# Nanobody variants against an Mth938-like protein

The target is a bacterial Mth938-like domain-containing protein, possibly one domain of a longer chain. Its site combines a helix, the neighbouring strands and the N-terminal segment.

Target sequence: MILSEDHSDATYQIQSVSAQAIKINNKTYSHSLIISPEKLIPDWHPTSLDTLTDEDLLLFLAFNTDIILLGTGARSIIPPTKKLACLLEKQFHIECMNTAAACRTYTLLISEGRKVVAGLII

Starting nanobody (VHH) sequence: EVQLVESGGGLVQPGGSLTLSCAASGFSISDYTLAWYRQAPGKKRELVAGVEEDGAIFYMDSVKGRFTISRDNAKNSVYLQMNSLRAEDTAVYYCAALDIGYNWRLYWGQGTLVTVSS

Backbone model:
């Protein structure tokens, strides 16, 4: 069996993640951000799950994606259902996990060309 | 040499079960995010499930409740238990490993065929 390497055609690819920073396309970001294959918003408002508002969540709707990932920071936190209600009532698929896991899941999804957006709280 | 080798594919009837295995050699899976992908005839390859080095798991909605991914670091292997199989699960299944170290790279096995048919 031959192991083959694969490269995504996505413009925005995650290169590394730490507790305080995410490296994307040779730039290091230390603030919360939204990433998709074709668009990056480098200054996203929330600094923690507690500061996340409906307006922050509704930004995801502009990305026309199949899957929304929410990176909740250093620890995986499952938000109360009512916190996410504005997206769930519109039947959007949102998955919550710690930010490092969201970065890895984003990478797995873009490797198959999936339309994904990730909001990454740092 | 780094290798991922899938096994356990075959012909199974609808409603049946099958277990896929993926054995890694040339590296330890303990520091990798592991995943199963599948490619149905005429379709693009899609993610099925993933498991992190710490055991955290992600499933795509199409397989939630029917498939279970697991890893066994001592055997250097990852598994996909498939239950309640349907015709639309017919695909070549690929094991994949994401190197989460200094330079993120995704490595693929060559696949194992699963056919769900009467």
């Amino acid at each position: 069996m031959i192991l083959s390497e694969d490269h995504s055609d996505a413009t925005y690819q995650i290169q590394s993640v730490s507790a305080q920073a995410i490296k994307i396309n040779n730039k290091t970001y230390s603030h919360s951000l939204i990433i998709s294959p074709e668009k990056l918003i480098p200054d996203w408002h929330p600094t923690s799950l507690d500061t996340l508002t409906d307006e922050d969540l509704l930004l995801f709707l502009a990305f026309n994606t199949d899957i929304i990932l929410l990176g909740t920071g250093a620890r995986s936190i499952i938000p109360p259902t009512k916190k996410l209600a504005c997206l769930l009532e519109k039947q959007f698929h949102i998955e919550c996990m710690n930010t490092a896991a969201a970065c890895r899941t984003y990478t797995l999804l873009i490797s198959e060309g999936r339309k994904v957006v990730a909001g990454l709280i740092i | 040499e780094v290798q991922l080798v899938e096994s356990g594919g075959g012909l199974v009837q609808p409603g049946g079960s099958l277990t896929l295995s993926c054995a890694a050699s040339g590296f330890s899976i303990s520091d990798y995010t592991l995943a199963w992908y599948r490619q149905a005839p005429g379709k693009k390859r899609e993610l099925v499930a993933g498991v992190e080095e710490d055991g955290a798991i992600f499933y795509m909605d199409s397989v939630k409740g029917r498939f279970t991914i697991s890893r066994d670091n001592a055997k250097n292997s990852v598994y996909l238990q498939m239950n309640s199989l349907r015709a639309e699960d017919t695909a070549v299944y690929y094991c994949a490993a994401l190197d989460i170290g200094y330079n993120w790279r995704l490595y693929w096995g060559q696949g194992t065929l699963v056919t769900v048919s009467s």

Numbering runs sequentially along each chain, not by an antibody scheme. All structures and binding changes here are computational predictions rather than experimental observations.

The starting binder meets the target helix, around R104 and L108, with both its CDR loops and its framework, and forms backbone hydrogen bonds with target S4 and D6. Each round mutates the baseline, the best design so far, and is compared with it. Mutations carry forward only when the variant becomes the baseline.

## Round 1: Y102Q and W104Y

In CDR3, Y102Q replaces a tyrosine that grazes target Q15. W104Y shrinks a tryptophan lying against target I14 through V17, C103, R104 and T107. The pair ranks far worse and has no reliable pose. Tyrosine may be too small to span strand and helix, though neither mutation is isolated.

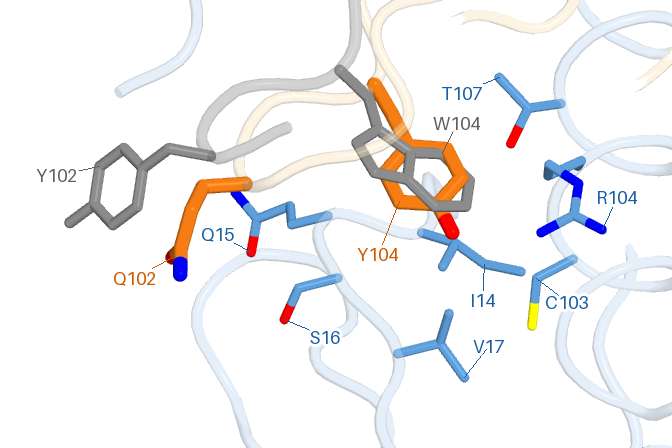
W104Y and Y102Q near target I14–V17, C103, R104 and T107, with old side chains gray, new ones orange and target residues blue. Each close-up shows one of several predicted models, with close polar atoms joined by dashes; the description keeps to bonds found in a majority of the models.

## Round 2: L106F and Y107K

L106F enlarges a CDR3 residue whose backbone pairs with target D6, while Y107K puts a charge in place of a ring resting on target L3. Binding is predicted to weaken sharply, and the binder's placement becomes uncertain. Crowding or lost nonpolar contact could disturb the backbone pairing.

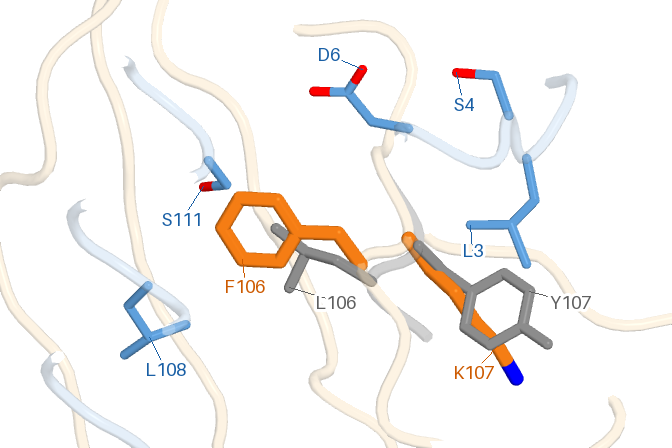
L106F and Y107K overlaid on the baseline pose, near target L3, D6 and L108.

## Round 3: A35M

A35M lengthens a CDR1 alanine that touches target L108. This is expected to hurt greatly, and no dependable pose emerges. The likely reason is space: where a methyl group already reaches the helix, methionine has little room.

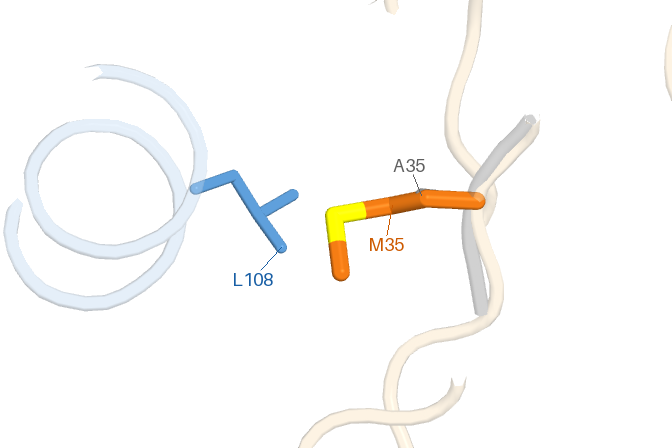
A35M overlaid on the baseline pose beside target L108.

## Round 4: E52I

E52I removes a CDR2 glutamate that lies against target R104 and forms a salt bridge with it. The variant ranks better and becomes the baseline.

The isoleucine contacts target A101 and R104, and binder T33 gains contact with target L108, while some framework contacts with target M1, L3 and M97 disappear. Nonpolar packing against alanine and the arginine's carbon chain seems worth more here than the salt bridge.

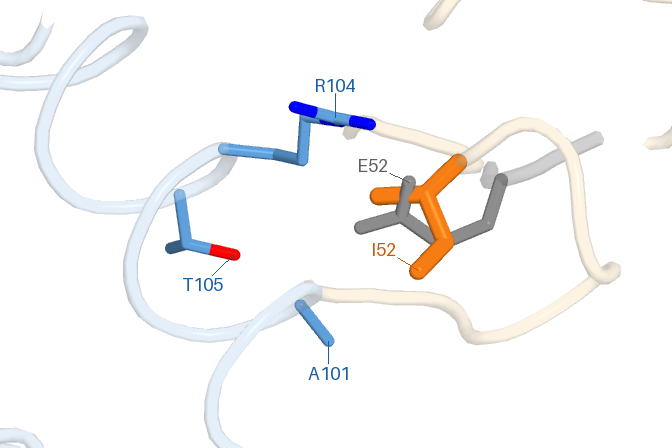
E52I beside target A101, R104 and T105.

## Round 5: E53L and Y107G

E53L replaces the adjacent CDR2 glutamate, which now forms a salt bridge with target R104. Y107G removes the CDR3 ring that meets target L3. The modelled interface deteriorates severely, leaving no clear binding geometry. Lost charge pairing, lost packing or glycine's flexibility could each contribute.

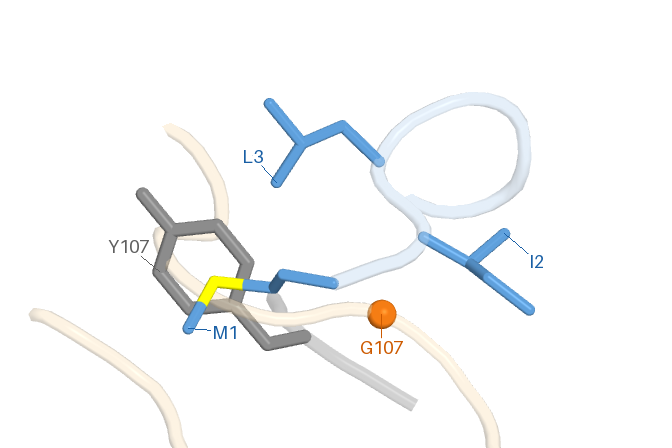
Y107G overlaid on the baseline pose near target M1, I2 and L3.

## Round 6: E53D and I100V

E53D shortens the acid paired with target R104, and I100V trims a CDR3 side chain touching the same arginine. Together they are predicted to strengthen binding, and both enter the baseline.

Binder D53 trades the salt bridge for a hydrogen bond to target N98. Binder V100 keeps its contact with target R104, now joined by binder T33. Binder M60 leaves target L109, and W104 loses a hydrogen bond to the target's Q15 backbone. This mixed exchange does not reveal which mutation helps.

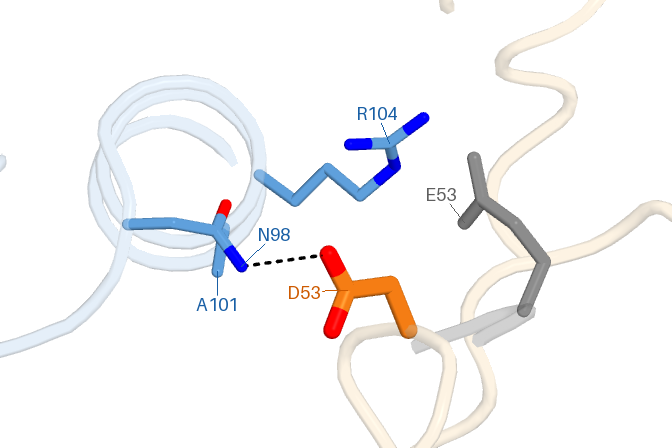
E53D with target N98, A101 and R104.

## Round 7: L98F and R105G

In CDR3, L98F enlarges a leucine set against target R104 and T107, while R105G removes an arginine hydrogen-bonded to target S4. The variant ranks far worse and cannot be placed with confidence. The ring may crowd the helix, and glycine may loosen the loop.

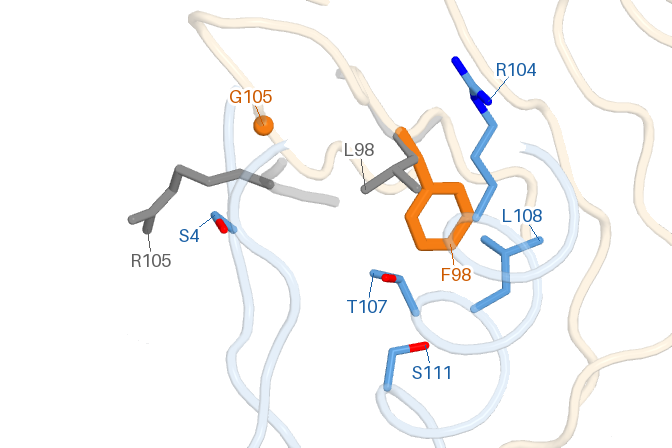
L98F and R105G overlaid on the baseline pose, near target S4, R104 and T107.

## Round 8: R105K

R105K keeps the positive charge on the binder residue that hydrogen-bonds to target S4. Predicted binding is essentially unchanged, so the baseline keeps arginine. Lysine lies against target E5 and forms a salt bridge, apparently an even trade of polar contacts.

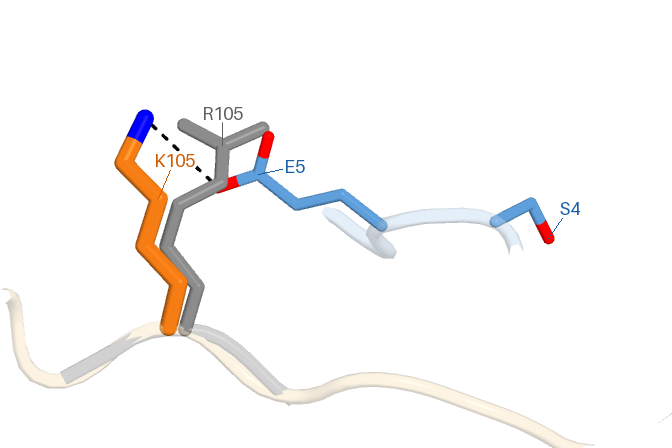
R105K beside target S4 and E5.

## Round 9: A35M

A35M recurs on the current baseline, where the alanine still touches target L108. It is predicted to weaken binding greatly, again without a trustworthy pose. The intervening mutations seem to have opened no extra room.

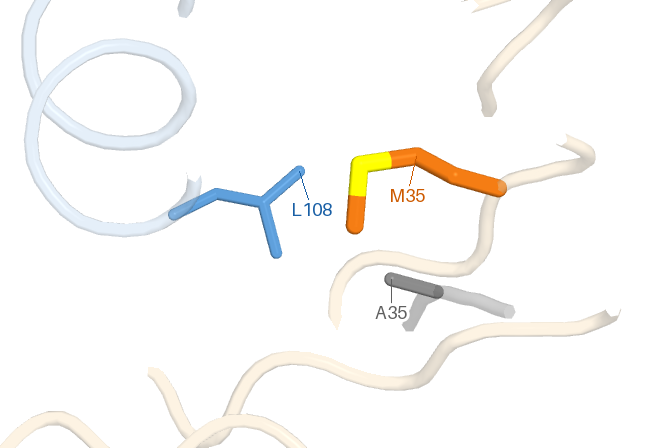
A35M next to target L108.

## Round 10: T33Y and L98D

T33Y replaces a CDR1 threonine that hydrogen-bonds to target R104 and touches both it and L108. L98D puts an acid where leucine meets target R104 and T107. The pair ranks far worse, with the pose unresolved. Tyrosine may be too bulky, and burying aspartate could be costly even beside an arginine.

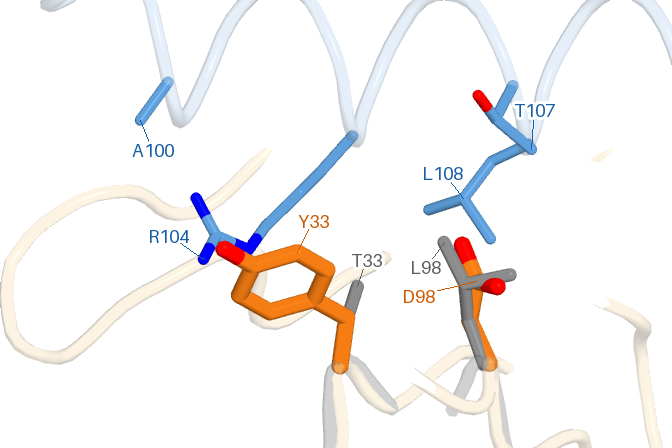
T33Y and L98D overlaid on the baseline pose, near target R104, T107 and L108.

## Round 11: D53S and Y102H

D53S changes the CDR2 residue hydrogen-bonded to target N98, and Y102H changes a CDR3 residue with no lasting target contact. The modelled interface deteriorates markedly. The binder adopts a different pose, in which neither new residue holds a contact. Losing the acid may unsettle CDR2, though histidine could also contribute.

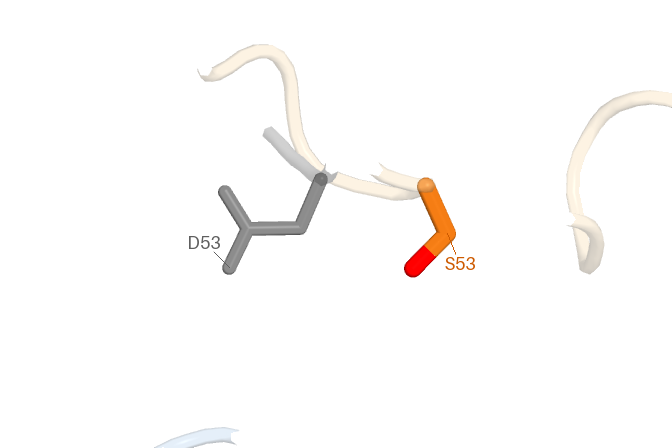
D53S, with the baseline binder overlaid on the new pose and no target residue near enough to draw.

## Round 12: T33I and W104F

T33I removes the binder's hydroxyl beside target R104 and L108. W104F puts a smaller ring between target I14–V17 and the helix. These mutations are expected to hurt badly, and no convincing complex results. As in round 1, a single ring may fail to fill the tryptophan's space, although T33I could share the blame.

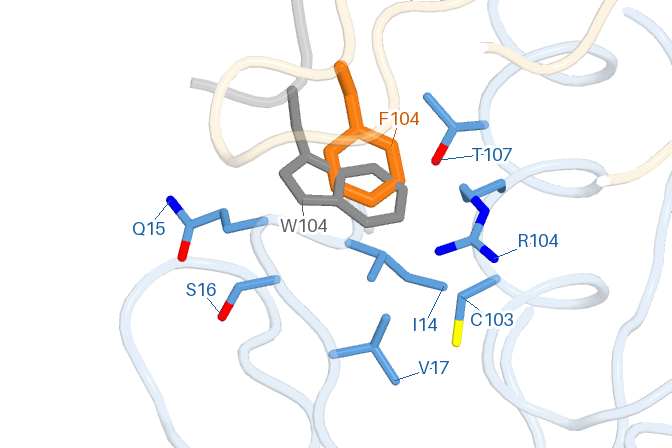
W104F among target I14–V17, C103, R104 and T107.

## Round 13: I52Q and W104I

I52Q makes the binder's contact with target A101 and R104 polar, while W104I replaces the indole spanning strand and helix with a branched chain. Predicted binding weakens steeply, and the orientation is uncertain. Both changes plausibly cost nonpolar packing.

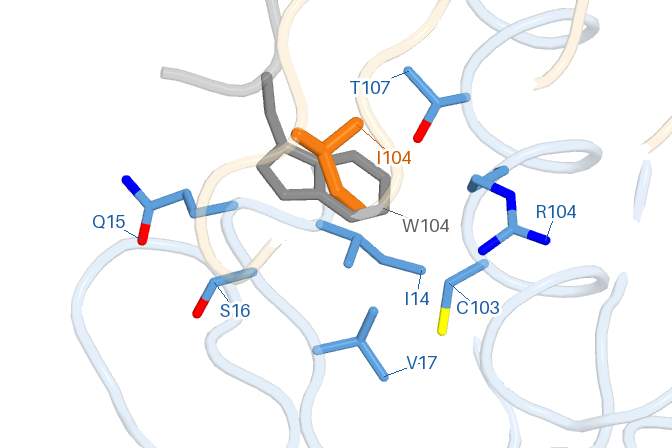
W104I with target I14–V17, C103, R104 and T107.

## Round 14: Y102F

Y102F takes the hydroxyl off a CDR3 tyrosine that has no persistent target partner. It ranks about level with the baseline and is not kept. Phenylalanine finds no stable contact either, and binder F58 loses touch with target L109. The hydroxyl appears dispensable.

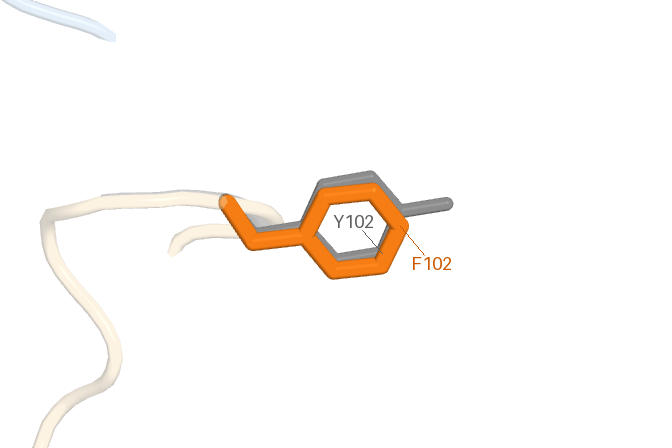
Y102F, with no target residue close enough to show.

## Round 15: T33M and Y107W

T33M lengthens the CDR1 residue beside target R104 and L108, and Y107W enlarges a CDR3 ring now resting on target I2. The combination ranks far worse and yields no settled pose. Every replacement of binder T33 so far is larger, which suggests limited space, but each comes with a second mutation.

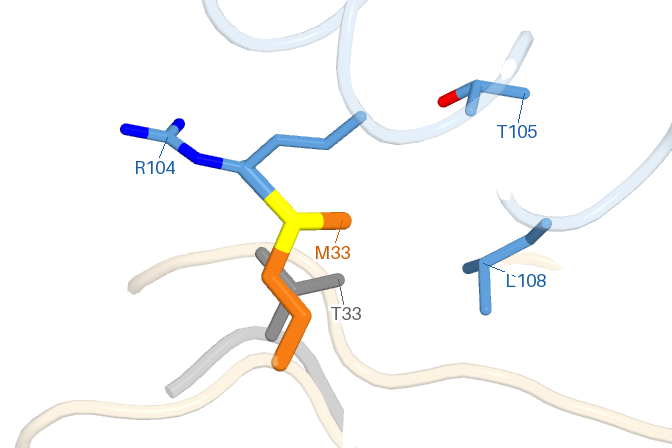
T33M near target R104, T105 and L108.

## Round 16: L98S and L106H

L98S shrinks the CDR3 leucine against target R104 and T107. L106H replaces another that only brushes target L3–E5, L108 and S111. A large loss of binding is predicted, with no reliable placement. Making both leucines polar probably removes useful hydrophobic surface or alters the loop's shape.

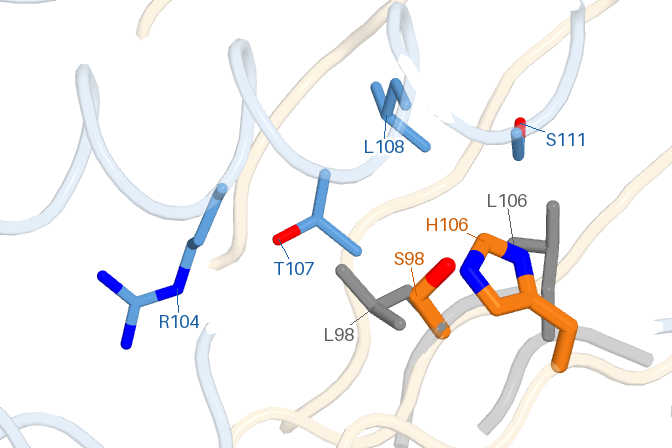
L98S and L106H overlaid on the baseline pose, near target R104, T107, L108 and S111.

## Round 17: D53E and R105K

D53E restores glutamate where aspartate hydrogen-bonds to target N98, and R105K replaces the arginine bonded to target S4. The modelled interface improves, and both mutations join the baseline.

Binder E53 regains its packing and salt bridge with target R104. Binder K105 pairs with target E5 and touches H7. Binder Q3 again bonds to the target's M1 backbone, and binder M60 takes over from F58 against target L109. Since R105K alone makes little difference in round 8, the gain probably comes from the longer acid, alone or together with lysine.

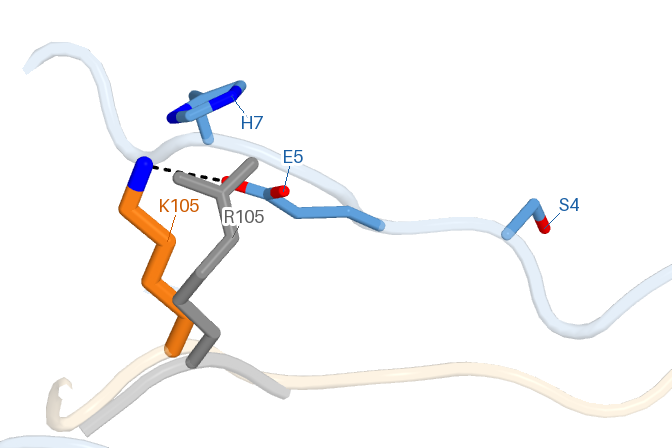
R105K with target S4, E5 and H7.

## Round 18: G55E and F58Y

In CDR2, G55E adds an acid at a position with no regular target contact, and F58Y adds a hydroxyl to the ring against target E95 and T105. The variant ranks worse.

Binder E55 finds no partner, and Y58 only skims target L109 and R114. Binder I52 gains a backbone hydrogen bond to target R104, but framework hydrogen bonds to target M1 and S111 and the salt bridge to R114 are lost. Either mutation may shift how the binder sits.

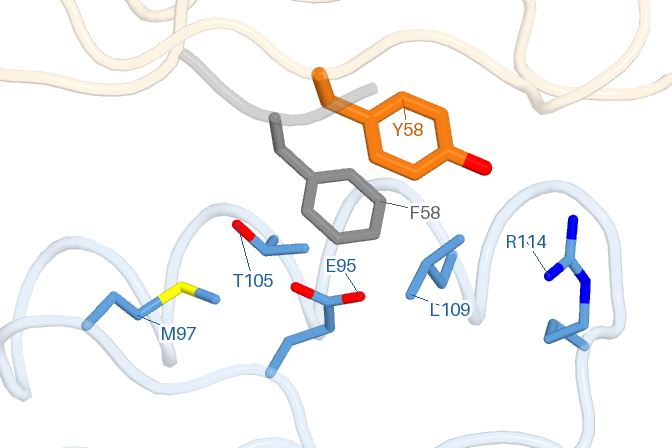
F58Y among target E95, M97, T105, L109 and R114.

## Round 19: I52S and F58Y

I52S puts a small polar residue where isoleucine meets target A101 and R104, while F58Y alters the ring on target E95 and T105. The pair is expected to hurt and is not kept.

Binder S52 hardly reaches target A101, whereas Y58 retains the ring's contacts and adds target L109. Hydrogen bonds to target N98 and Q15 appear, but the binder's N-terminus loses its contacts with target M1 and L3. Reduced packing at position 52 is a plausible cause, though F58Y is not ruled out.

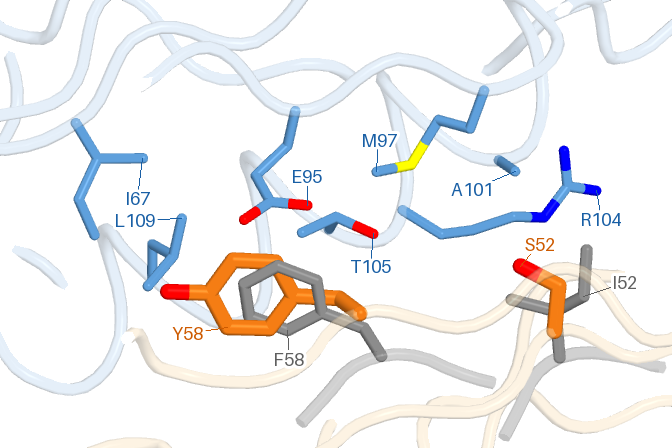
F58Y and I52S near target E95, A101, R104, T105 and L109.

## The design with E52I, I100V and R105K

The best design comes from round 17 and ranks far better than the start, with a confidently modelled interface. It carries E52I, I100V and R105K, with position 53 back at glutamate.

Final sequence: EVQLVESGGGLVQPGGSLTLSCAASGFSISDYTLAWYRQAPGKKRELVAGVIEDGAIFYMDSVKGRFTISRDNAKNSVYLQMNSLRAEDTAVYYCAALDVGYNWKLYWGQGTLVTVSS

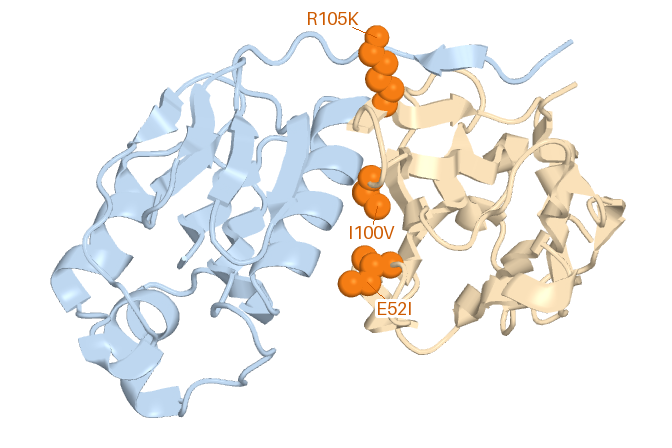
The final complex, with the target pale blue, the binder pale orange and the side chains changed by E52I, I100V and R105K as orange spheres.

## What this target wants from a binder

The predictions favor closely fitted, mostly nonpolar packing on the target helix. Binder I52, L98 and V100 surround target R104, compact T33 and A35 meet target L108, and the large ring of binder W104 spans the helix and target I14–V17. The evidence is most direct for isoleucine over glutamate at 52 and alanine over methionine at 35. Preferences at 33, 98, 100 and 104 rest on paired mutations.

Around this core, the favored design matches charges: binder E53 with target R104, K105 with target E5, and the unvaried framework residues E46 and K64 with target R114 and E95. Binder L106 and W108 pair with the backbone of the target's N-terminal strand, while binder Y107 covers target L3 and F58 covers target T105.

The predictions argue against extra bulk at binder positions 33 and 35, smaller side chains at 104, polar ones at 52, tyrosine at 58, and losing the acid at 53. They also favor leaving L98, L106 and Y107 in place, since every variant that alters one of them ranks far worse.